Mutating an antibody Fv against holo-[acyl-carrier-protein] synthase

The site on holo-[acyl-carrier-protein] synthase from Eubacteriales posed a problem of mixed chemistry: a few nonpolar side chains lay among charged and polar groups, many of them acidic. A binder had to cover the nonpolar surface without cutting those groups off from water and leaving them unpaired.

Target sequence: MRKTITEVHMDISHGVDLERISRFDALIHKPSFMNGVYTDNERAFILSSARPVRTAASSFAAKEAIAKALGRGLYGLLPREIEVLRDEKGRPEASLLGRAAEQYGDRSISLSISYKDDYTVASCVLWRA

Starting Fv: VH: EVQLQESGPSLVKPSQTLSLTCSVTGDSDSSGRSSWIRKFPGNKLEYMGYINSEGNTNYHPSLKSRISITRDTSKNQHYLQLSSVTTEDTATYYCANGPFFYWGEGTLVTVSA VL: DIVLTQSPATLSVTPGDSVSLSCRASQSISTVLHWYQQKSHESPRLLIKYASRRASGIPSRFSGSGSGTDFTLSINSVETEDFGMYFCQQLGGDFTTFGGGTKLEIK

Modelled complex:
């Protein structure tokens, strides 16, 4: 009688990004930046938030953190392909879209965002089951 | 989680100013804009307007001359004032935080002579 | 202002039926549309966010679809707890607006 033992491989990666919130004071008013970086859903969420500039900055930090965890930075990925929203409890939610979804859609994403004073930090862990 | 509770009078006479308070508790980082919505008899909803953390407001055009939304960030409260009310302002008033994931329980305000 | 037109105004069904509720926007709002349920004497409950994404804790019998101007909320096998009002809300413009609502009632 043969028993098969299957090795379990976990593909885990991590990314972190720190952003200065006030950098976004002017950027949030530039359509080319807002439309190029954020999806329609993200722009609606950012603009409806109590602190649009901080929300834009922290969502951007999350996109950067995820891109780093994928080993790409922003090279080869469009920022709009990493959509960052918040759930009903305010927890960050990330979705891969377009070509990012085609290449990395099998990844699970855990994302955390924090801020203090004029800074926001995003941290993520990505894995494949 | 975020919880919102409306408070204020349930009966207001015509021509008076309706004043309501929204008290917010819970994790404030999950809160959006501080908003007021009302539901008329017949189940129609009207978005009245908002105030953000910077104090900027935006009001429904039909209410712009009569409405004021303010907030006290130290108390986690925001306030609605609607002046010169008529019986047409009878409605259930809700506060909500954008992105509108959290709504208060609502308070019925009747405007009656 | 972006006008949202919901139809039908009233939908009478038997538990177990499957139904679709319509919301049409006067101009494109992409997918930036939410659906709410409101039962008698309760505050609105978020069902679907961004046209198609079920909110936390919402049963899988609820689903949403559409983009641009035409949106649909579907309820597969209506349960007795589902009767009540349903509203759509758009956040694609600078000022949010609500649809007139659809009443789902027992036949």
């Amino acid at each position: 009688m043969r028993k098969t033992i299957t090795e379990v491989h976990m593909d885990i990666s991590h990314g972190v990004d720190l952003e200065r919130i006030s950098r976004f004071d002017a950027l949030i008013h530039k359509p080319s930046f807002m439309n190029g970086v954020y999806t329609d859903n993200e722009r609606a969420f950012i603009l409806s938030s109590a602190r649009p500039v901080r929300t834009a900055a922290s969502s951007f930090a999350a996109k950067e953190a995820i891109a780093k965890a994928l080993g790409r930075g922003l090279y080869g990925l469009l920022p709009r392909e990493i959509e960052v929203l918040r759930d009903e409890k305010g927890r960050p939610e990330a979705s891969l879209l377009g070509r990012a979804a085609e290449q990395y859609g099998d990844r699970s994403i855990s994302l955390s965002i924090s801020y203090k004073d004029d800074y926001t930090v995003a941290s993520c862990v990505l894995w494949r089951a | 989680e975020v919880q919102l509770q409306e408070s204020g009078p349930s009966l207001v006479k015509p021509s008076q100013t309706l004043s309501l308070t929204c008290s917010v508790t819970g994790d404030s980082d999950s809160s959006g804009r501080s908003s007021w919505i009302r539901k008329f008899p017949g189940n129609k909803l009207e978005y009245m307007g908002y105030i953000n953390s910077e104090g900027n407001t935006n009001y429904h055009p039909s209410l712009k001359s009569r409405i004021s939304i303010t907030r006290d960030t130290s108390k986690n409260q925001h306030y609605l004032q609607l002046s010169s009310v008529t019986t047409e302002d009878t409605a259930t008033y809700y506060c909500a935080n954008g992105p509108f994931f959290y709504w208060g329980e609502g308070t019925l305000v009747t405007v009656s002579a | 202002d972006i006008v949202l037109t919901q139809s039908p105004a009233t939908l009478s069904v038997t538990p177990g039926d499957s139904v679709s509720l319509s919301c049409r926007a006067s101009q494109s709002i992409s997918t930036v549309l939410h659906w709410y349920q409101q039962k008698s004497h309760e505050s609105p409950r978020l069902l679907i966010k961004y046209a198609s994404r079920r909110a936390s804790g919402i049963p899988s019998r609820f689903s949403g679809s559409g983009s641009g101007t035409d949106f649909t909320l579907s309820i597969n096998s209506v349960e007795t707890e589902d009767f009540g009002m349903y509203f759509c809300q758009q956040l694609g413009g600078d000022f949010t607006t609500f649809g007139g609502g659809t009443k789902l009632e027992i036949k």

All structures and binding outcomes here were predicted by computation, not measured. Numbering ran sequentially along each chain. Binder residues are marked heavy or light, and all others belong to the target. Each variant was made from and compared with the reference, the best design up to that point.

1. Heavy R33Y lowered the predicted affinity. In CDR-H1, the arginine had hydrogen-bonded to the backbone of target L47 and rested against S48, at the end of a helix. Tyrosine lay against S48 and S49 without that hydrogen bond, which suggested that the added packing did not repay its loss in this setting. The starting design remained the reference.

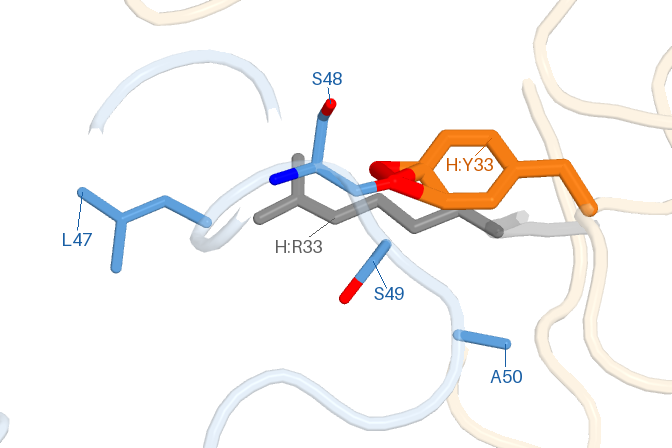
Heavy R33Y beside target L47, S48, S49 and A50, with the old side chain gray, the new one orange and target residues blue. Each close-up shows one of several predicted models, with close polar atoms joined by dashes; the description keeps to bonds found in a majority of the models.

2. After heavy F101H/light Y50D, modelled binding deteriorated sharply. The CDR-H3 histidine touched target E88, where phenylalanine had made no lasting contact. In CDR-L2, aspartate kept the tyrosine's contact with N41 but no longer reached L85. Light R53 moved its salt bridge from E83 to E93, and light L46 left E88. Uncovering a leucine and adding negative charge near an acidic strand seemed costly, but this variant could not separate the two mutations. Neither was kept.

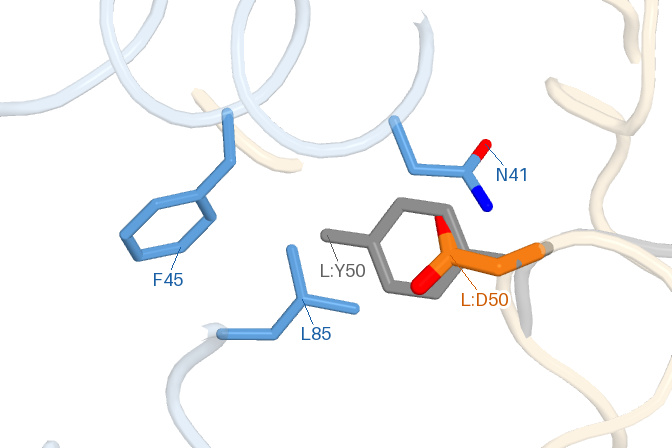
Light Y50D with target N41, F45 and L85.

3. The heavy S31V variant was expected to bind more tightly than the reference, and replaced it. The CDR-H1 serine had only grazed target A50, and valine made no persistent contact, so direct packing did not explain the gain. Nearby, heavy D29 formed a salt bridge with R51, possibly a sign that the branched side chain had shifted the loop.

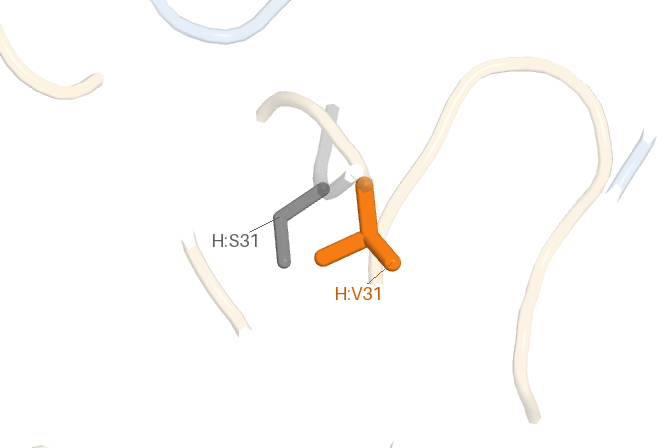
Heavy S31V, with no target residue close enough to draw.

4. Predicted affinity improved with light G92L, which was carried forward. Glycine had offered the target no stable contact from CDR-L3, whereas leucine reached helix residue D40. Elsewhere, heavy F101 settled against F45 and D87, light R53 hydrogen-bonded to S95, and light V32 lost A44. The benefit may have come from both the added surface and a reseating of the interface.

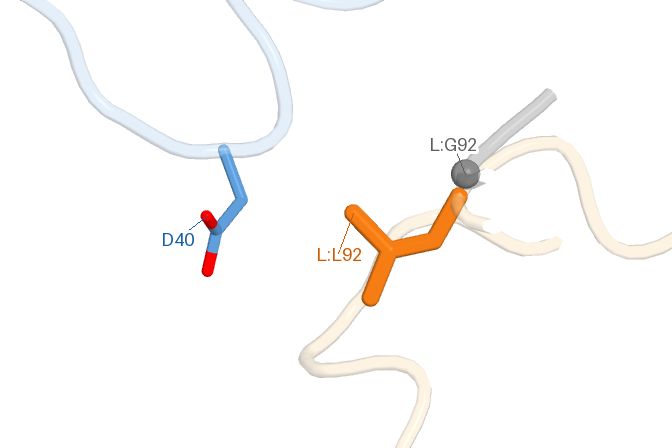
Light G92L with target D40.

5. Computed binding deteriorated after heavy F101T/light T31N, and both were dropped. The phenylalanine had lain against target F45, D87 and E88, none of which the small threonine held. In CDR-L1, a hydrogen bond to N41 gave way to a glancing touch from asparagine, and light R53 lost its bond to S95. Either mutation could have accounted for the decline.

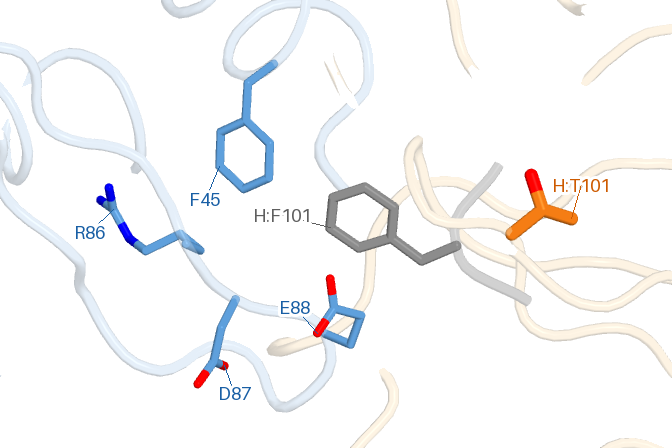
Heavy F101T with target F45, R86, D87 and E88.

6. Light Y50D alone was expected to bind far more weakly than the reference. Aspartate again touched target N41 but not L85. Heavy F101 also came away from F45, D87 and E88, and new contacts from heavy P99, heavy F100 and light V32 did not compensate. This mutation was thus enough for a large loss, plausibly because a short carboxylate could not span helix and strand as the ring had. Tyrosine stayed.

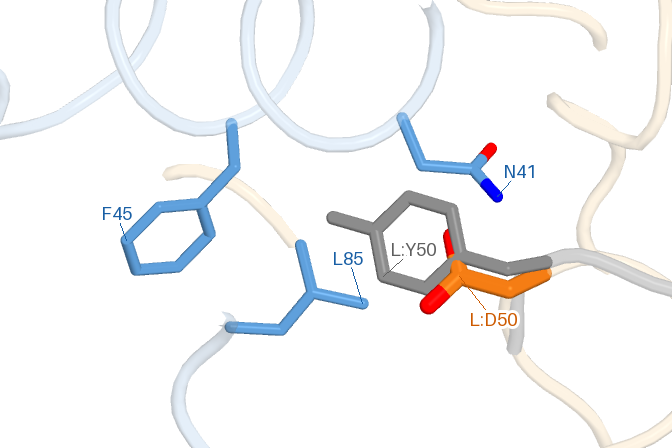
Light Y50D alongside target N41, F45 and L85.

7. Heavy F101L compromised the predicted affinity and was discarded. Leucine maintained none of the ring's contacts with target F45, D87 and E88, although neighbouring heavy F100 picked up F45. Hydrophobicity alone appeared insufficient without the reach and flat face of an aromatic ring.

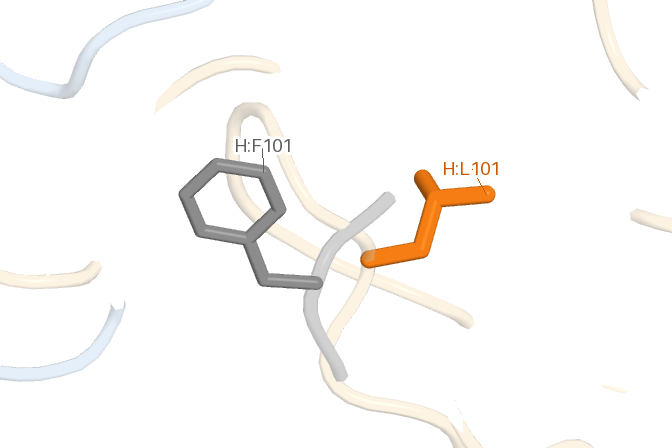
Heavy F101L, with the old binder laid onto the new pose and no target residue close enough to draw.

8. With heavy R33Y on the updated reference, modelled binding remained comparable, and the mutation was not adopted. Tyrosine again gave up the hydrogen bond to target L47 and kept S48, but this time heavy S53 gained packing against A50 and P52. That may have offset the loss. The cost of this mutation evidently depended on the rest of the binder.

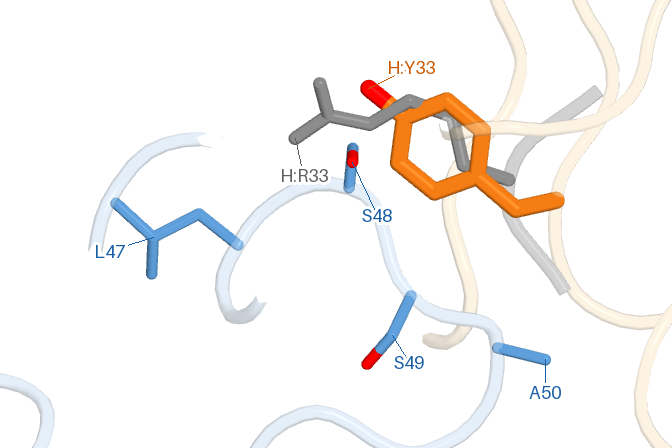
Heavy R33Y with target L47, S48, S49 and A50.

9. The light Y50R variant was expected to bind much more weakly, and was set aside. Local contacts did not explain this, since arginine retained target N41 and L85 and added a salt bridge to E93. Farther away, heavy R33 gained a backbone hydrogen bond with S48, but heavy F101 lost F45 and D87, and heavy Y102 lost its packing against E88. Because both charged replacements disturbed CDR-H3 in this reference, the tyrosine probably helped seat the wider interface.

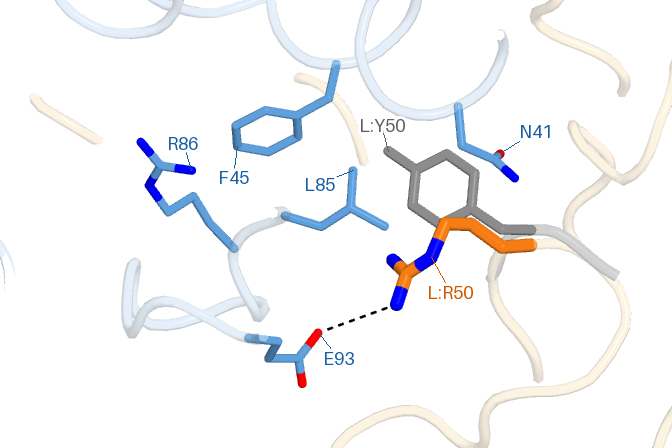
Light Y50R with target N41, F45, L85, R86 and E93.

10. Predicted affinity fell with heavy F101K, leaving the reference unchanged. Despite its positive charge, lysine found no steady partner in target D87 or E88, and it gave up F45. Heavy Y102 and light L46 stopped packing against E88, and light K49 lost its salt bridge to E93. Gains at A50 and A44 did not make up the difference. Shape seemed to matter more here than opposite charge.

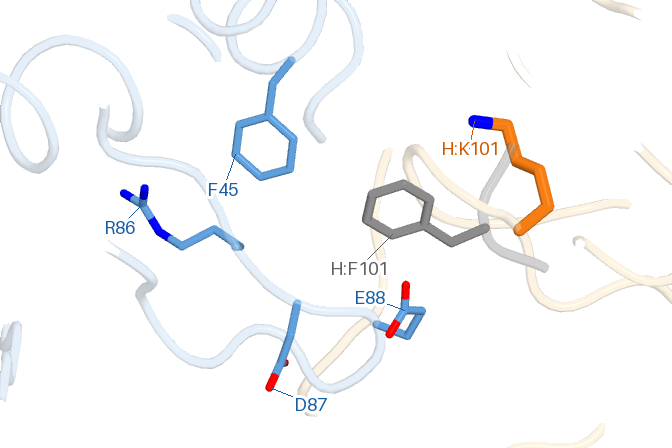
Heavy F101K with target F45, R86, D87 and E88.

11. Computed binding after heavy D29S remained comparable, and aspartate was retained. Its salt bridge with target R51 disappeared, serine merely brushed A50 and R51, and light L46 left E88. The bridge therefore seemed to contribute little, as is common when water competes for the charges, and was a doubtful explanation for the gain in variant 3.

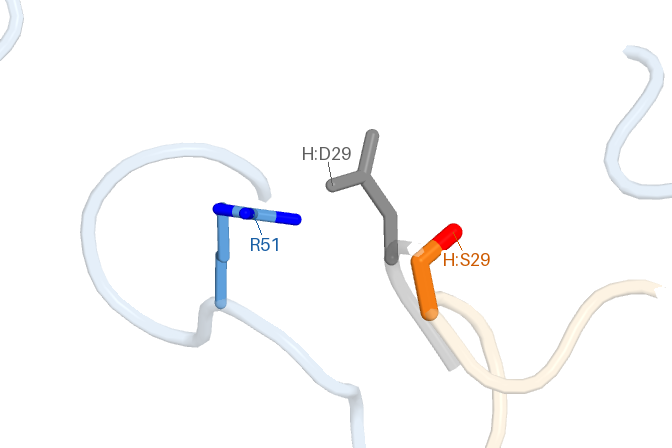
Heavy D29S with target R51.

12. The heavy R33I variant was expected to bind more weakly and was not kept. Isoleucine stayed against target S48 and formed a backbone-to-backbone hydrogen bond with it, but the bond to L47 was gone. Heavy F101 also lost F45 and D87, and heavy Y102 its packing against E88. Together with the tyrosine variants, this suggested that arginine's reach to the L47 backbone was useful, though not indispensable.

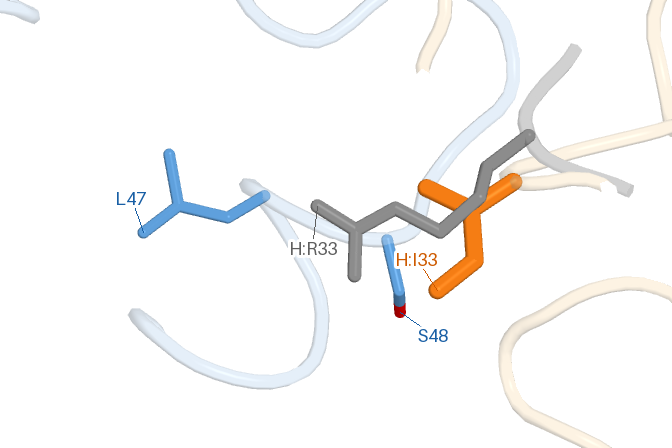
Heavy R33I with target L47 and S48.

13. Light S56G left predicted affinity essentially unaltered. This CDR-L2 position hydrogen-bonded to target E88 through its own backbone, which glycine did too, so the side chain appeared dispensable. The reference kept serine.

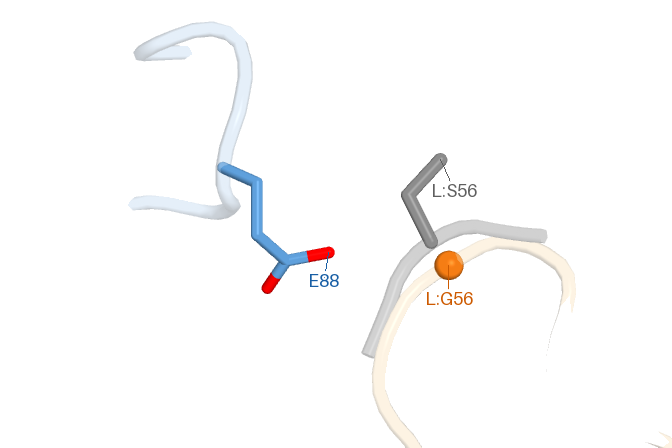
Light S56G with target E88.

14. Modelled binding stayed comparable after light L91I. Both isomers only skimmed target A44 from CDR-L3, so moving the branch point presumably had little to disturb or improve. Leucine remained.

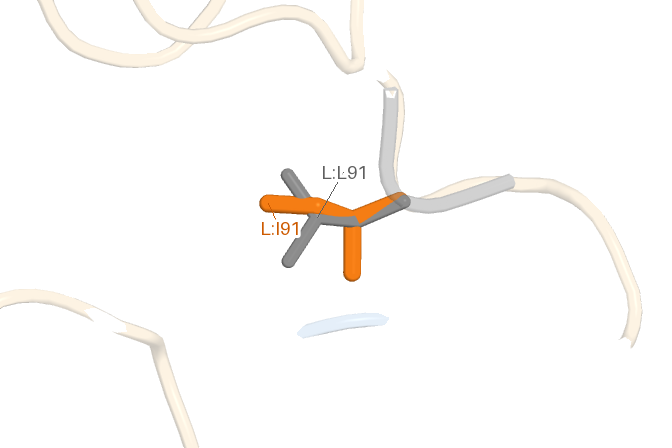
Light L91I, with no target residue near enough to draw.

15. The heavy S30L/F101Y variant was expected to bind more tightly and became the reference. Leucine reached target K89, where serine had made no lasting contact. Tyrosine preserved the ring's packing against F45, D87 and E88 and added a hydrogen bond to the R86 backbone, presumably through its hydroxyl. Heavy R33 gained packing against L47 and a backbone hydrogen bond with S48, while light L46 left E88. Both mutations added contacts, and neither could be credited alone.

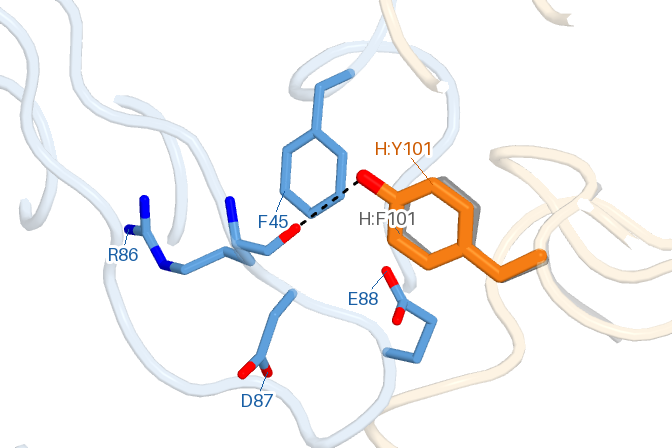
Heavy F101Y with target F45, R86, D87 and E88.

The best design overall carried heavy S30L/S31V/F101Y and light G92L. It was predicted to bind far better than the start, with a confidently modelled interface.

Final Fv: VH: EVQLQESGPSLVKPSQTLSLTCSVTGDSDLVGRSSWIRKFPGNKLEYMGYINSEGNTNYHPSLKSRISITRDTSKNQHYLQLSSVTTEDTATYYCANGPFYYWGEGTLVTVSA VL: DIVLTQSPATLSVTPGDSVSLSCRASQSISTVLHWYQQKSHESPRLLIKYASRRASGIPSRFSGSGSGTDFTLSINSVETEDFGMYFCQQLLGDFTTFGGGTKLEIK

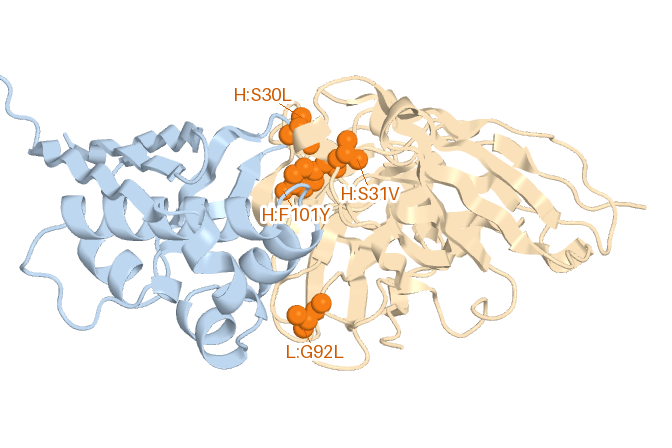
The final complex, with the target pale blue, the binder pale orange and side chains that differ from the start as orange spheres.

The predictions favored an interface carried by aromatic rings: light Y50 across target N41 and L85, and phenylalanine or tyrosine at heavy 101 against F45, D87 and E88. They also favored arginine at heavy 33 for the L47 backbone, leucine at light 92 against D40, valine at heavy 31 for no clear structural reason, and leucine at heavy 30 when paired with heavy Y101. Light K49 and light R53 supplied positive charge to the target's glutamates, although neither was varied. Heavy 29, light 56 and light 91 tolerated the substitutions tried. Above all, the predictions argued against a charged side chain at light 50, and also against a nonaromatic one at heavy 101, even where its charge seemed to complement the target.